Designing a minibinder against a bacterial HU protein

The target was an HU family DNA-binding protein from Acetobacteraceae.

Target sequence: MSKAFIAAVIQDSIDCTGVAANQAASDLMEAIIKELKREGGFTLPSFGTFTVKKTKARKALNPRTGEPVKVKAGKTVRFKASPNLKKAV

Starting binder: SSAIEREIDARVERLWDAIVALYEGGESPFEPAYQLEDLIEDAAEQNPEALRAVFRANPDRRRQTLALVRQEDPDEYDEIRRIFEGLD

A model of the two together, with the target as the first chain:
Amino acid sequence: MSKAFIAAVIQDSIDCTGVAANQAASDLMEAIIKELKREGGFTLPSFGTFTVKKTKARKALNPRTGEPVKVKAGKTVRFKASPNLKKAV
Amino acid sequence: SSAIEREIDARVERLWDAIVALYEGGESPFEPAYQLEDLIEDAAEQNPEALRAVFRANPDRRRQTLALVRQEDPDEYDEIRRIFEGLD
């Protein structure tokens, strides 16, 4: 689980208790969620950007077929990796 | 057409098939549209000649992709448009 991985990294990095590391990892996750709610996005420099996309139910045209379509309302969070992250992996 | 060109073309085609299927189901095509943007941005940086060849062979696909991005992810429209104009 990625939260446990983050907590382990924090514990090893600053030599804190496992309880403190788990709390720090939880606080980080909650802070990111709060930022996404407040700003609609969150950027990790040289890593990537999370963006909240909210759409209303709408009529659209399928650009390939020209067919009118009705698209349901939606909400999602996308992640766009930075060039640095793409090169590193 | 090179192996790289054929790979880019195949990926573009698969993403467009997914986009059409989602529209037909009344669902947002945002995720495959985003993947298509990412593919175009990566190819413009790493294989611009291959990207040019793929979209020159298929002017309808270029026009459809620009229309898709403008409709589904307008924040990225100017960047994708500039990439395509840079292939001219």
């Amino acid at each position: 689980m990625s939260k446990a991985f983050i907590a382990a990294v924090i514990q090893d990095s600053i030599d804190c208790t496992g309880v403190a590391a788990n709390q720090a990892a939880s606080d980080l996750m909650e802070a990111i969620i709060k930022e996404l709610k407040r700003e609609g996005g969150f950027t990790l420099p040289s890593f990537g950007t999370f963006t909240v996309k909210k759409t209303k139910a709408r009529k659209a045209l399928n650009p390939r077929t020209g067919e009118p379509v009705k698209v349901k309302a939606g909400k999602t969070v996308r992640f766009k990796a930075s060039p640095n992250l793409k090169k590193a992996v | 057409s090179s192996a790289i060109e054929r790979e880019i073309d195949a990926r573009v085609e698969r993403l467009w098939d997914a986009i059409v299927a989602l529209y037909e189901g009344g669902e947002s095509p945002f995720e495959p549209a985003y993947q298509l943007e990412d593919l175009i941005e990566d190819a413009a940086e790493q294989n611009p000649e291959a990207l040019r060849a793929v979209f020159r062979a298929n002017p309808d696909r270029r026009r459809q992709t620009l229309a898709l991005v403008r409709q589904e992810d307008p924040d990225e429209y100017d960047e994708i448009r500039r990439i395509f104009e840079g292939l001219d």

All structures were computed rather than measured, as was every judgment of whether a change strengthened, weakened or preserved binding.

Design 1. The starting binder took three changes: aspartate 38 to asparagine, glutamate 45 to serine and glutamate 72 to aspartate. Asp38 had formed a salt bridge with target Lys86, and Glu72 with target Arg58, while Glu45 had no steady contact. The changes left predicted binding about as tight, so the start remained the running best. Asp72 still reached Arg58, and neither Asn38 nor Ser45 engaged the target. The bridge from position 38 seemed dispensable, although a new hydrogen bond from binder Glu31 to target Thr76 may have offset its loss.

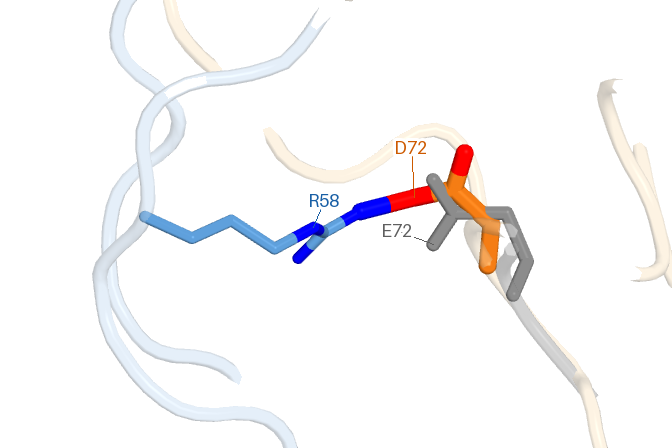
Glutamate 72 to aspartate beside target Arg58, with the old side chain gray, the new one orange and target residues blue. In every panel, a dashed line is a polar contact in that particular model; a bond that most other predictions lack is treated as absent in the text.

Design 2. Glycine 25, in the binder's first helix and without steady target contact, was changed to alanine. With alanine installed, the binder was predicted to be far superior, and it became the running best. Ala25 made no steady contact either, but its neighbors shifted. Binder Ser28 gained a hydrogen bond to target Thr55, and binder Phe30 moved off target Lys53 and Arg78 onto Gly74 and Lys75. Alanine favors a helix more than glycine does, so it probably steadied the helix end and positioned the following loop.

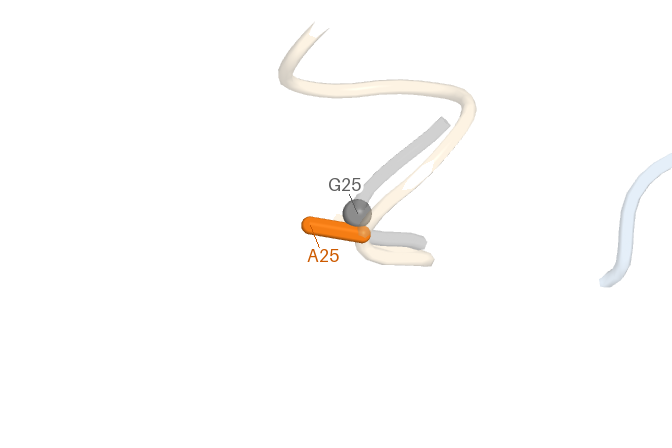
Glycine 25 to alanine, with no target residue close enough to draw.

Design 3. Aspartate 17 went to tryptophan, glycine 26 to tyrosine and tyrosine 34 to glutamine. Asp17 had paired with target Arg64, loop residue Gly26 had made a backbone-to-backbone hydrogen bond with target Lys72, and Tyr34, in the second helix, had rested against target Lys53 and Arg78. The set was expected to lower affinity sharply and was dropped. Tyr26 kept the backbone bond and added packing on target Lys70, but Trp17 found no partner and Gln34 retained only Arg78. Binder Ser28 and Phe30 also lost hold of target Thr55. No single change could be blamed.

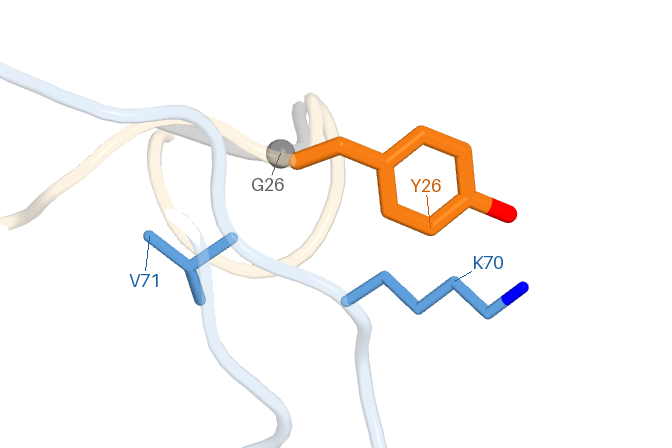
Glycine 26 to tyrosine, with target Lys70 and Val71.

Design 4. Glutamate 41, which bridged from the second helix to target Lys80, was changed to valine. This left the modelled binder holding the target much less tightly, and the running best stood. Val41 made no steady contact, and salt bridges gained elsewhere did not compensate. A short, branched hydrocarbon cannot pair with lysine and suits a helix less well, so both charge and shape may have mattered.

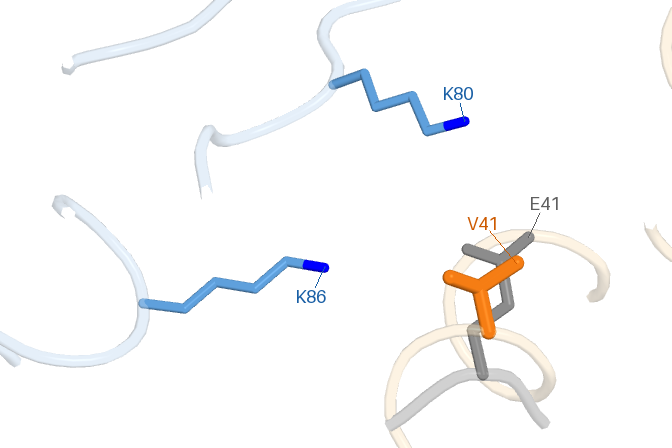
Glutamate 41 to valine, with target Lys80 and Lys86.

Design 5. Phenylalanine 30 went to arginine, tyrosine 34 to tryptophan and glutamate 76 to methionine. Phe30 had lain across target Thr55, Gly74, Lys75 and Thr76, Tyr34 against target Lys53 and Arg78, and Glu76 had paired with target Lys80. The resulting binder was predicted to be far inferior and was set aside. Arg30 kept only Thr55 and came near the like charge of target Arg58. Trp34 added target Thr76, while Met76 lost the salt bridge. Adding a positive charge and removing a negative one plausibly suited this basic surface poorly, though the effects were not separated.

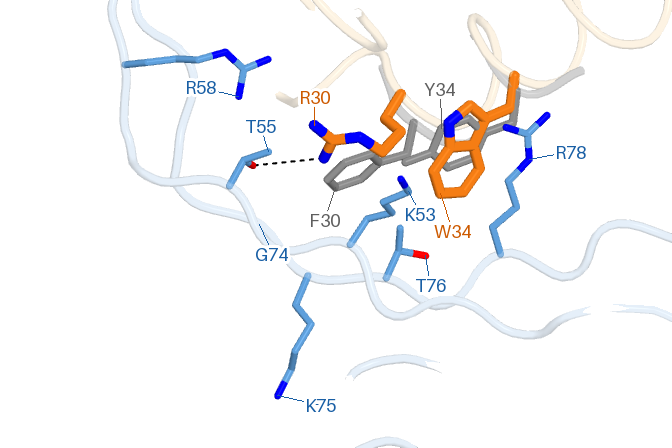
Phenylalanine 30 to arginine and tyrosine 34 to tryptophan, with target Lys53, Thr55, Arg58, Gly74, Lys75, Thr76 and Arg78.

Design 6. Arginine 61, in the binder's fourth helix near the like-charged target Arg64, was changed to leucine. The change was expected to lower affinity and was not kept. Leu61 only grazed Arg64, binder Asp17 lost its bridge to that residue, and binder Ser28 and Phe30 left target Thr55. In this setting, those rearrangements may have outweighed any relief from repulsion.

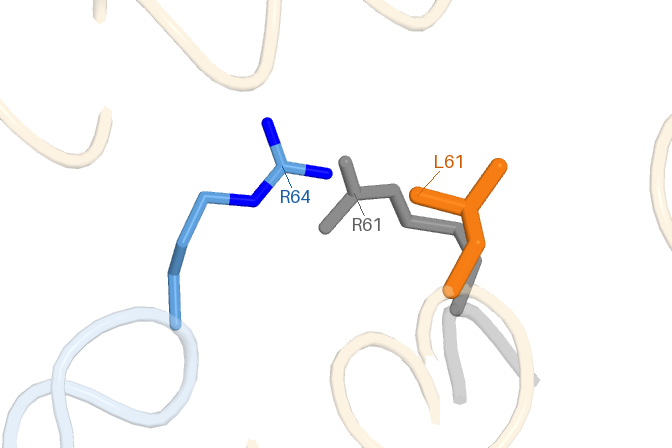
Arginine 61 to leucine, with target Arg64.

Design 7. Serine 28, the loop residue hydrogen-bonded to target Thr55, was changed to proline. This left the binder with tighter predicted binding, and it became the running best, carrying Ala25 and Pro28. The proline gave up the hydrogen bond and packed against target Val71. Its ring offered a nonpolar surface to the valine and probably also stiffened the loop between the first two helices.

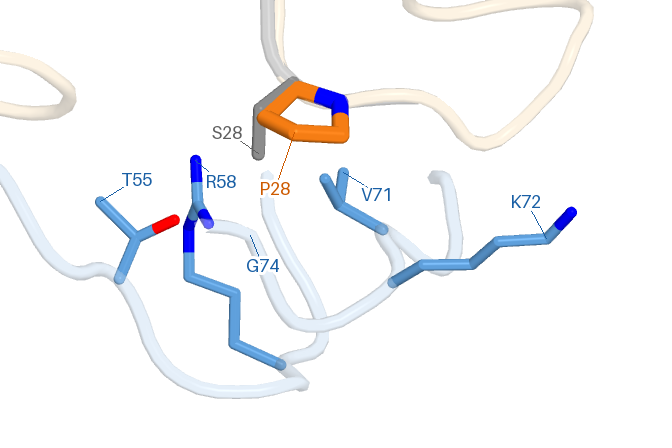
Serine 28 to proline, with target Thr55, Arg58, Val71, Lys72 and Gly74.

Design 8. Tyrosine 34 went to glutamate, aspartate 38 to glutamate and glutamate 76 to aspartate. Tyr34 had packed on target Lys53 and Arg78, with a backbone hydrogen bond to the latter. Asp38 by now paired with Arg78 too, and Glu76 with target Lys80. With these installed, the binder was predicted to be inferior and was discarded. Glu34 kept only the packing on Arg78, Glu38 had no steady partner, and Asp76 switched to Arg78. Extra negative charge was apparently not enough, perhaps because ring packing and side-chain reach also counted.

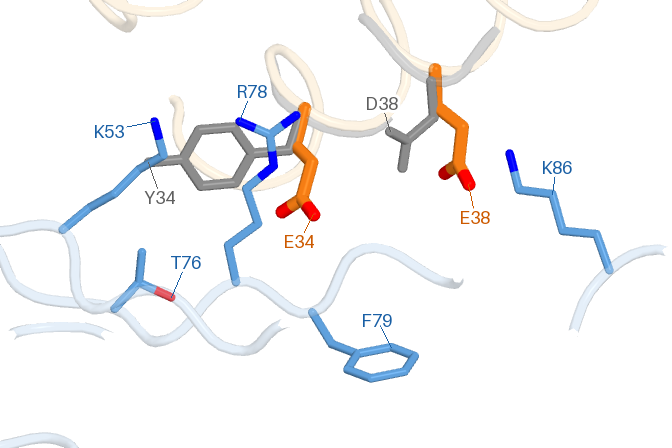
Tyrosine 34 to glutamate and aspartate 38 to glutamate, with target Lys53, Thr76, Arg78, Phe79 and Lys86.

Design 9. Phenylalanine 30, lying on target Thr55 and Gly74 through Thr76, was changed to arginine, this time alone. The change was expected to lower affinity greatly, so Phe30 stayed. Arg30 still touched Gly74 through Thr76 but lost Thr55. A flexible, positive side chain was probably a poor substitute for a flat, nonpolar ring on strands already rich in lysine and arginine.

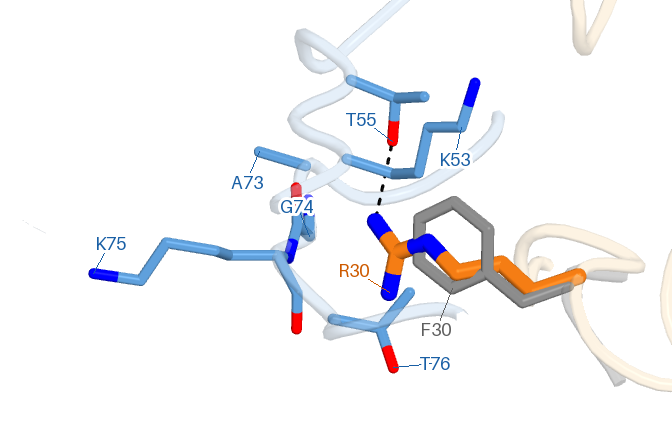
Phenylalanine 30 to arginine, with target Lys53, Thr55, Ala73, Gly74, Lys75 and Thr76.

Design 10. Leucine 22, in the first helix with no steady target contact, was changed to aspartate. The modelled binder held the target about as tightly, and the running best was unchanged. Asp22 found no partner either, suggesting that an acid offered little unless it could reach a basic residue.

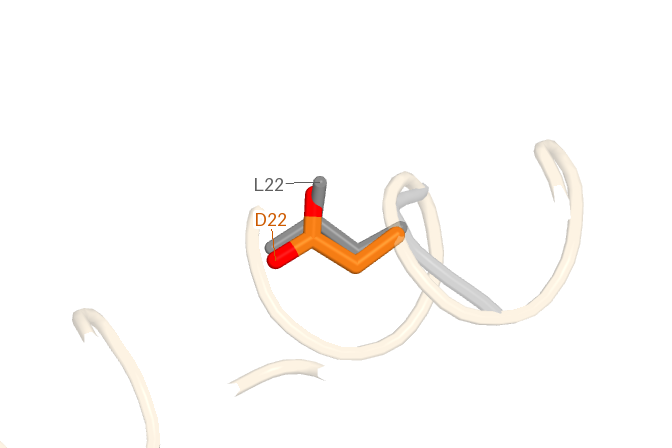
Leucine 22 to aspartate, with no target residue near enough to show.

Design 11. Glycine 26, whose backbone bonded to that of target Lys72, was changed to asparagine. With asparagine installed, the binder was predicted to be roughly equivalent, and the glycine was retained. Asn26 preserved that bond, packed on target Lys70 and hydrogen-bonded to its backbone. The added contacts brought no clear gain, possibly because they were exposed to water.

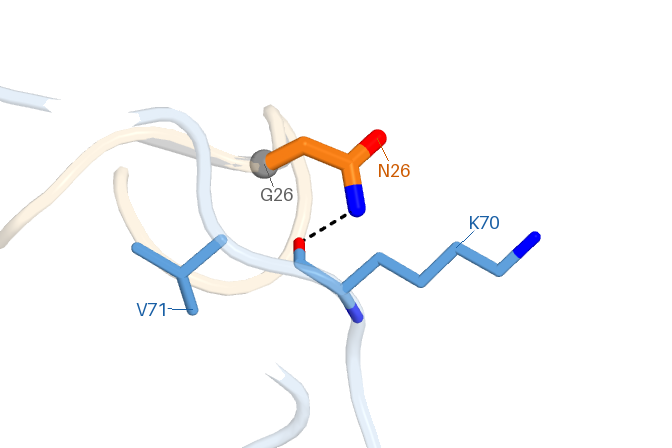
Glycine 26 to asparagine, with target Lys70 and Val71.

Design 12. Glutamine 71, in the fourth helix, was changed to valine. It had packed on target Ala60 and hydrogen-bonded to the backbone of target Leu61. The change was expected to leave affinity more or less intact and was not adopted. The new valine lost those contacts and merely brushed target Arg58, while binder Glu24 gained a hydrogen bond to target Asn62. Either the glutamine contributed little or the new bond made up for it.

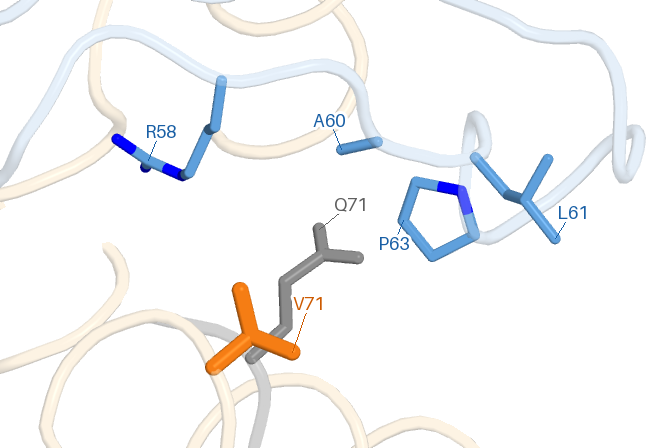
Glutamine 71 to valine, with target Arg58, Ala60, Leu61 and Pro63.

Design 13. Glutamate 72, the fourth-helix partner of target Arg58, was changed to lysine. This left predicted binding weaker, and the running best stood. The lysine packed on target Thr55 instead, and the neighboring binder Gln71 lost its bond to target Leu61. Since aspartate had kept the salt bridge in design 1 with no evident penalty, negative charge seemed more important here than length.

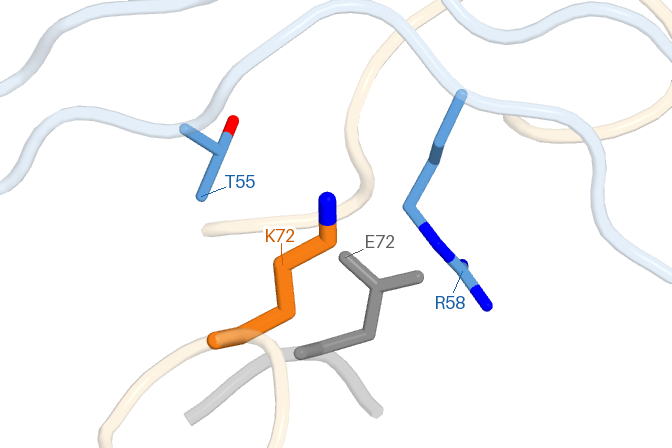
Glutamate 72 to lysine, with target Thr55 and Arg58.

Design 14. Proline 28, packed against target Val71, was changed to aspartate. The resulting binder was predicted to be far inferior, so the proline stayed. Asp28 hydrogen-bonded to target Thr55, bridged to Arg58 and touched Gly74, all attractive in isolation. However, it left Val71, and binder Phe30 slid off target Thr55, Gly74 and Lys75. The polar gains probably could not repay that lost packing.

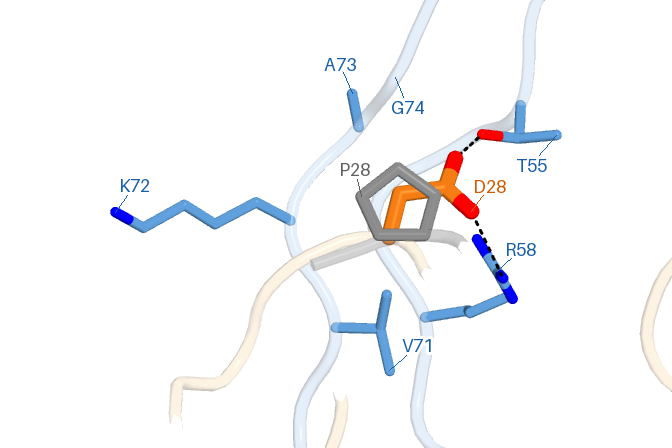
Proline 28 to aspartate, with target Thr55, Arg58, Val71, Lys72, Ala73 and Gly74.

Design 15. Glutamate 24 went to arginine, asparagine 58 to aspartate and arginine 61 to leucine. Glu24, in the first helix, had no steady contact, though in the starting model it had sat near the like-charged target Glu67. Loop residue Asn58 had none either, and Arg61 lay near target Arg64. The set was expected to raise affinity and became the running best. Arg24 formed a salt bridge with Glu67, while Asp58 and Leu61 just grazed Arg64. Binder Glu13 bridged to Arg64, binder Gln64 hydrogen-bonded to it, and binder Val20 packed on target Thr65. Better charge matching was a plausible cause, but no single change earned the credit, and Leu61 alone had fared worse in design 6.

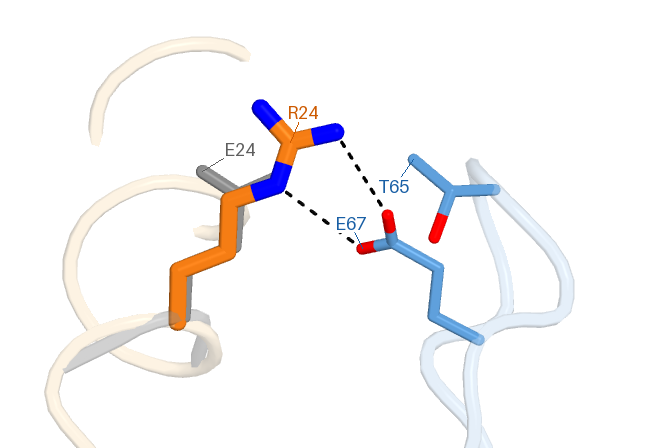
Glutamate 24 to arginine, with target Thr65 and Glu67.

Design 16. Tyrosine 34, which packed on target Lys53 and Arg78 and made a backbone hydrogen bond to Arg78, was changed to tryptophan alone. This left the modelled binder holding less tightly, and it was not kept. Trp34 spread onto target Thr76 and Val77, but the hydrogen bond vanished and binder Phe30 lost target Lys75. The larger ring may have disturbed a fit that tyrosine already made well.

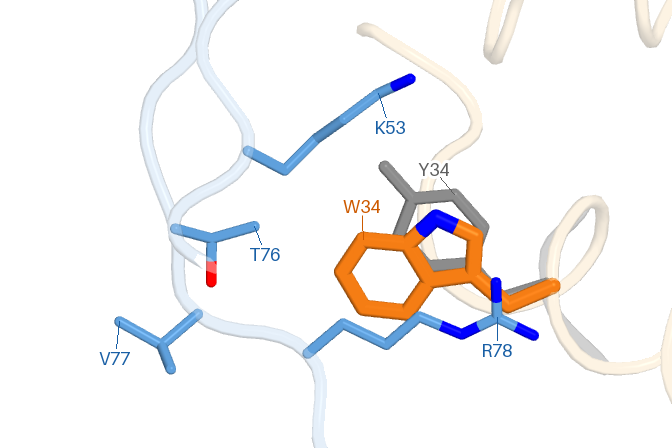
Tyrosine 34 to tryptophan, with target Lys53, Thr76, Val77 and Arg78.

Design 17. Glycine 26 went to glutamate, aspartate 58 to tryptophan and glutamine 64 to tyrosine. Gly26 had bonded to the backbone of target Lys72, Asp58 had grazed target Arg64, and Gln64 had packed on target Pro63 and Arg64, hydrogen-bonding to the latter. With these installed, the binder was predicted to be far inferior and was dropped. The complex could not be modelled reliably, so there were no contacts to explain the result.

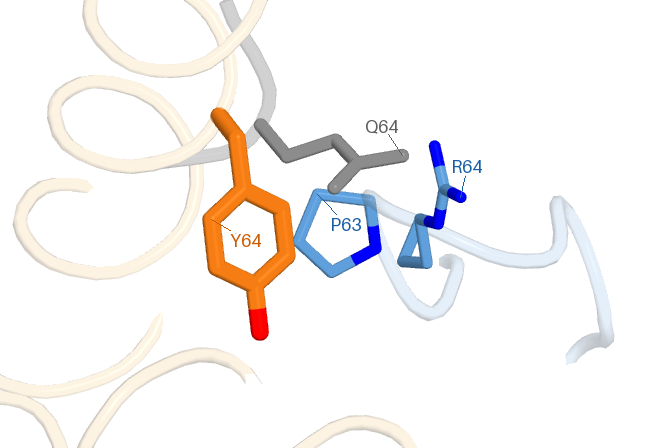
Glutamine 64 to tyrosine, with target Pro63 and Arg64.

Design 18. Proline 28, resting on target Val71, was changed to histidine. The change was expected to lower affinity and was not adopted. His28 packed on target Thr55 and hydrogen-bonded to Arg58, while binder Tyr34 lost its backbone bond to target Arg78. Like serine and aspartate, histidine made polar contacts but missed Val71, suggesting again that proline's packing and rigidity were worth more.

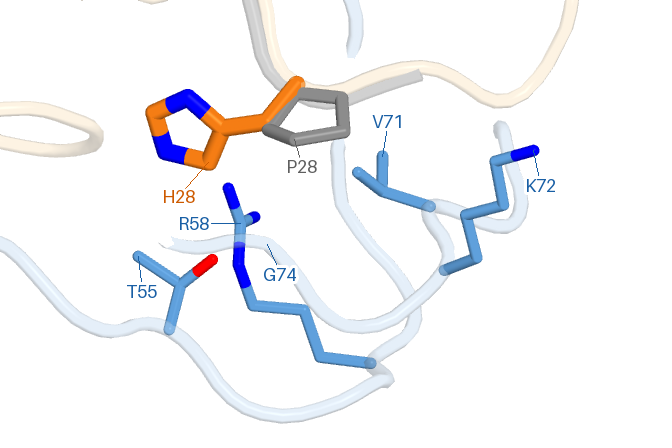
Proline 28 to histidine, with target Thr55, Arg58, Val71, Lys72 and Gly74.

The overall best was design 15, carrying Arg24, Ala25, Pro28, Asp58 and Leu61. Its interface was modelled with confidence, and it was predicted to bind far better than the start.

Final binder: SSAIEREIDARVERLWDAIVALYRAGEPPFEPAYQLEDLIEDAAEQNPEALRAVFRADPDLRRQTLALVRQEDPDEYDEIRRIFEGLD

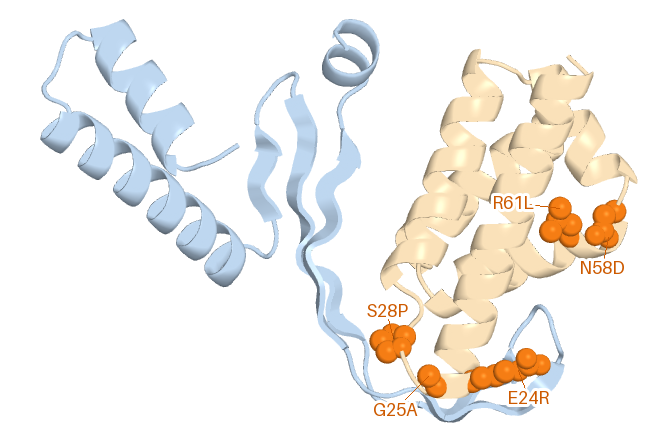
The final complex, with the target pale blue, the binder pale orange and side chains that differ from the start shown as orange spheres.

For this target, the predictions favored nonpolar packing supported by well-placed acids. On the binder, they preferred alanine at 25 to end the first helix, proline at 28 against target Val71, phenylalanine at 30 over target Thr55 and Gly74 through Thr76, and tyrosine at 34 against target Lys53 and Arg78. Binder Trp16, Val20 and Tyr23 covered the target's Pro63 loop and its flanks, although they were never varied. Binder positions 22, 26 and 71 each tolerated a substitution.

The predictions also favored acids at binder positions 41 and 72, facing target Lys80 and Arg58, with other acids meeting target Lys53, Arg64, Lys72, Arg78 and Lys86. Positive charge appeared welcome at position 24, opposite target Glu67, though it was tested only alongside other changes. The choices to avoid were arginine at 30, lysine at 72, valine at 41, tryptophan at 34 and polar residues at 28, even when they brought new contacts.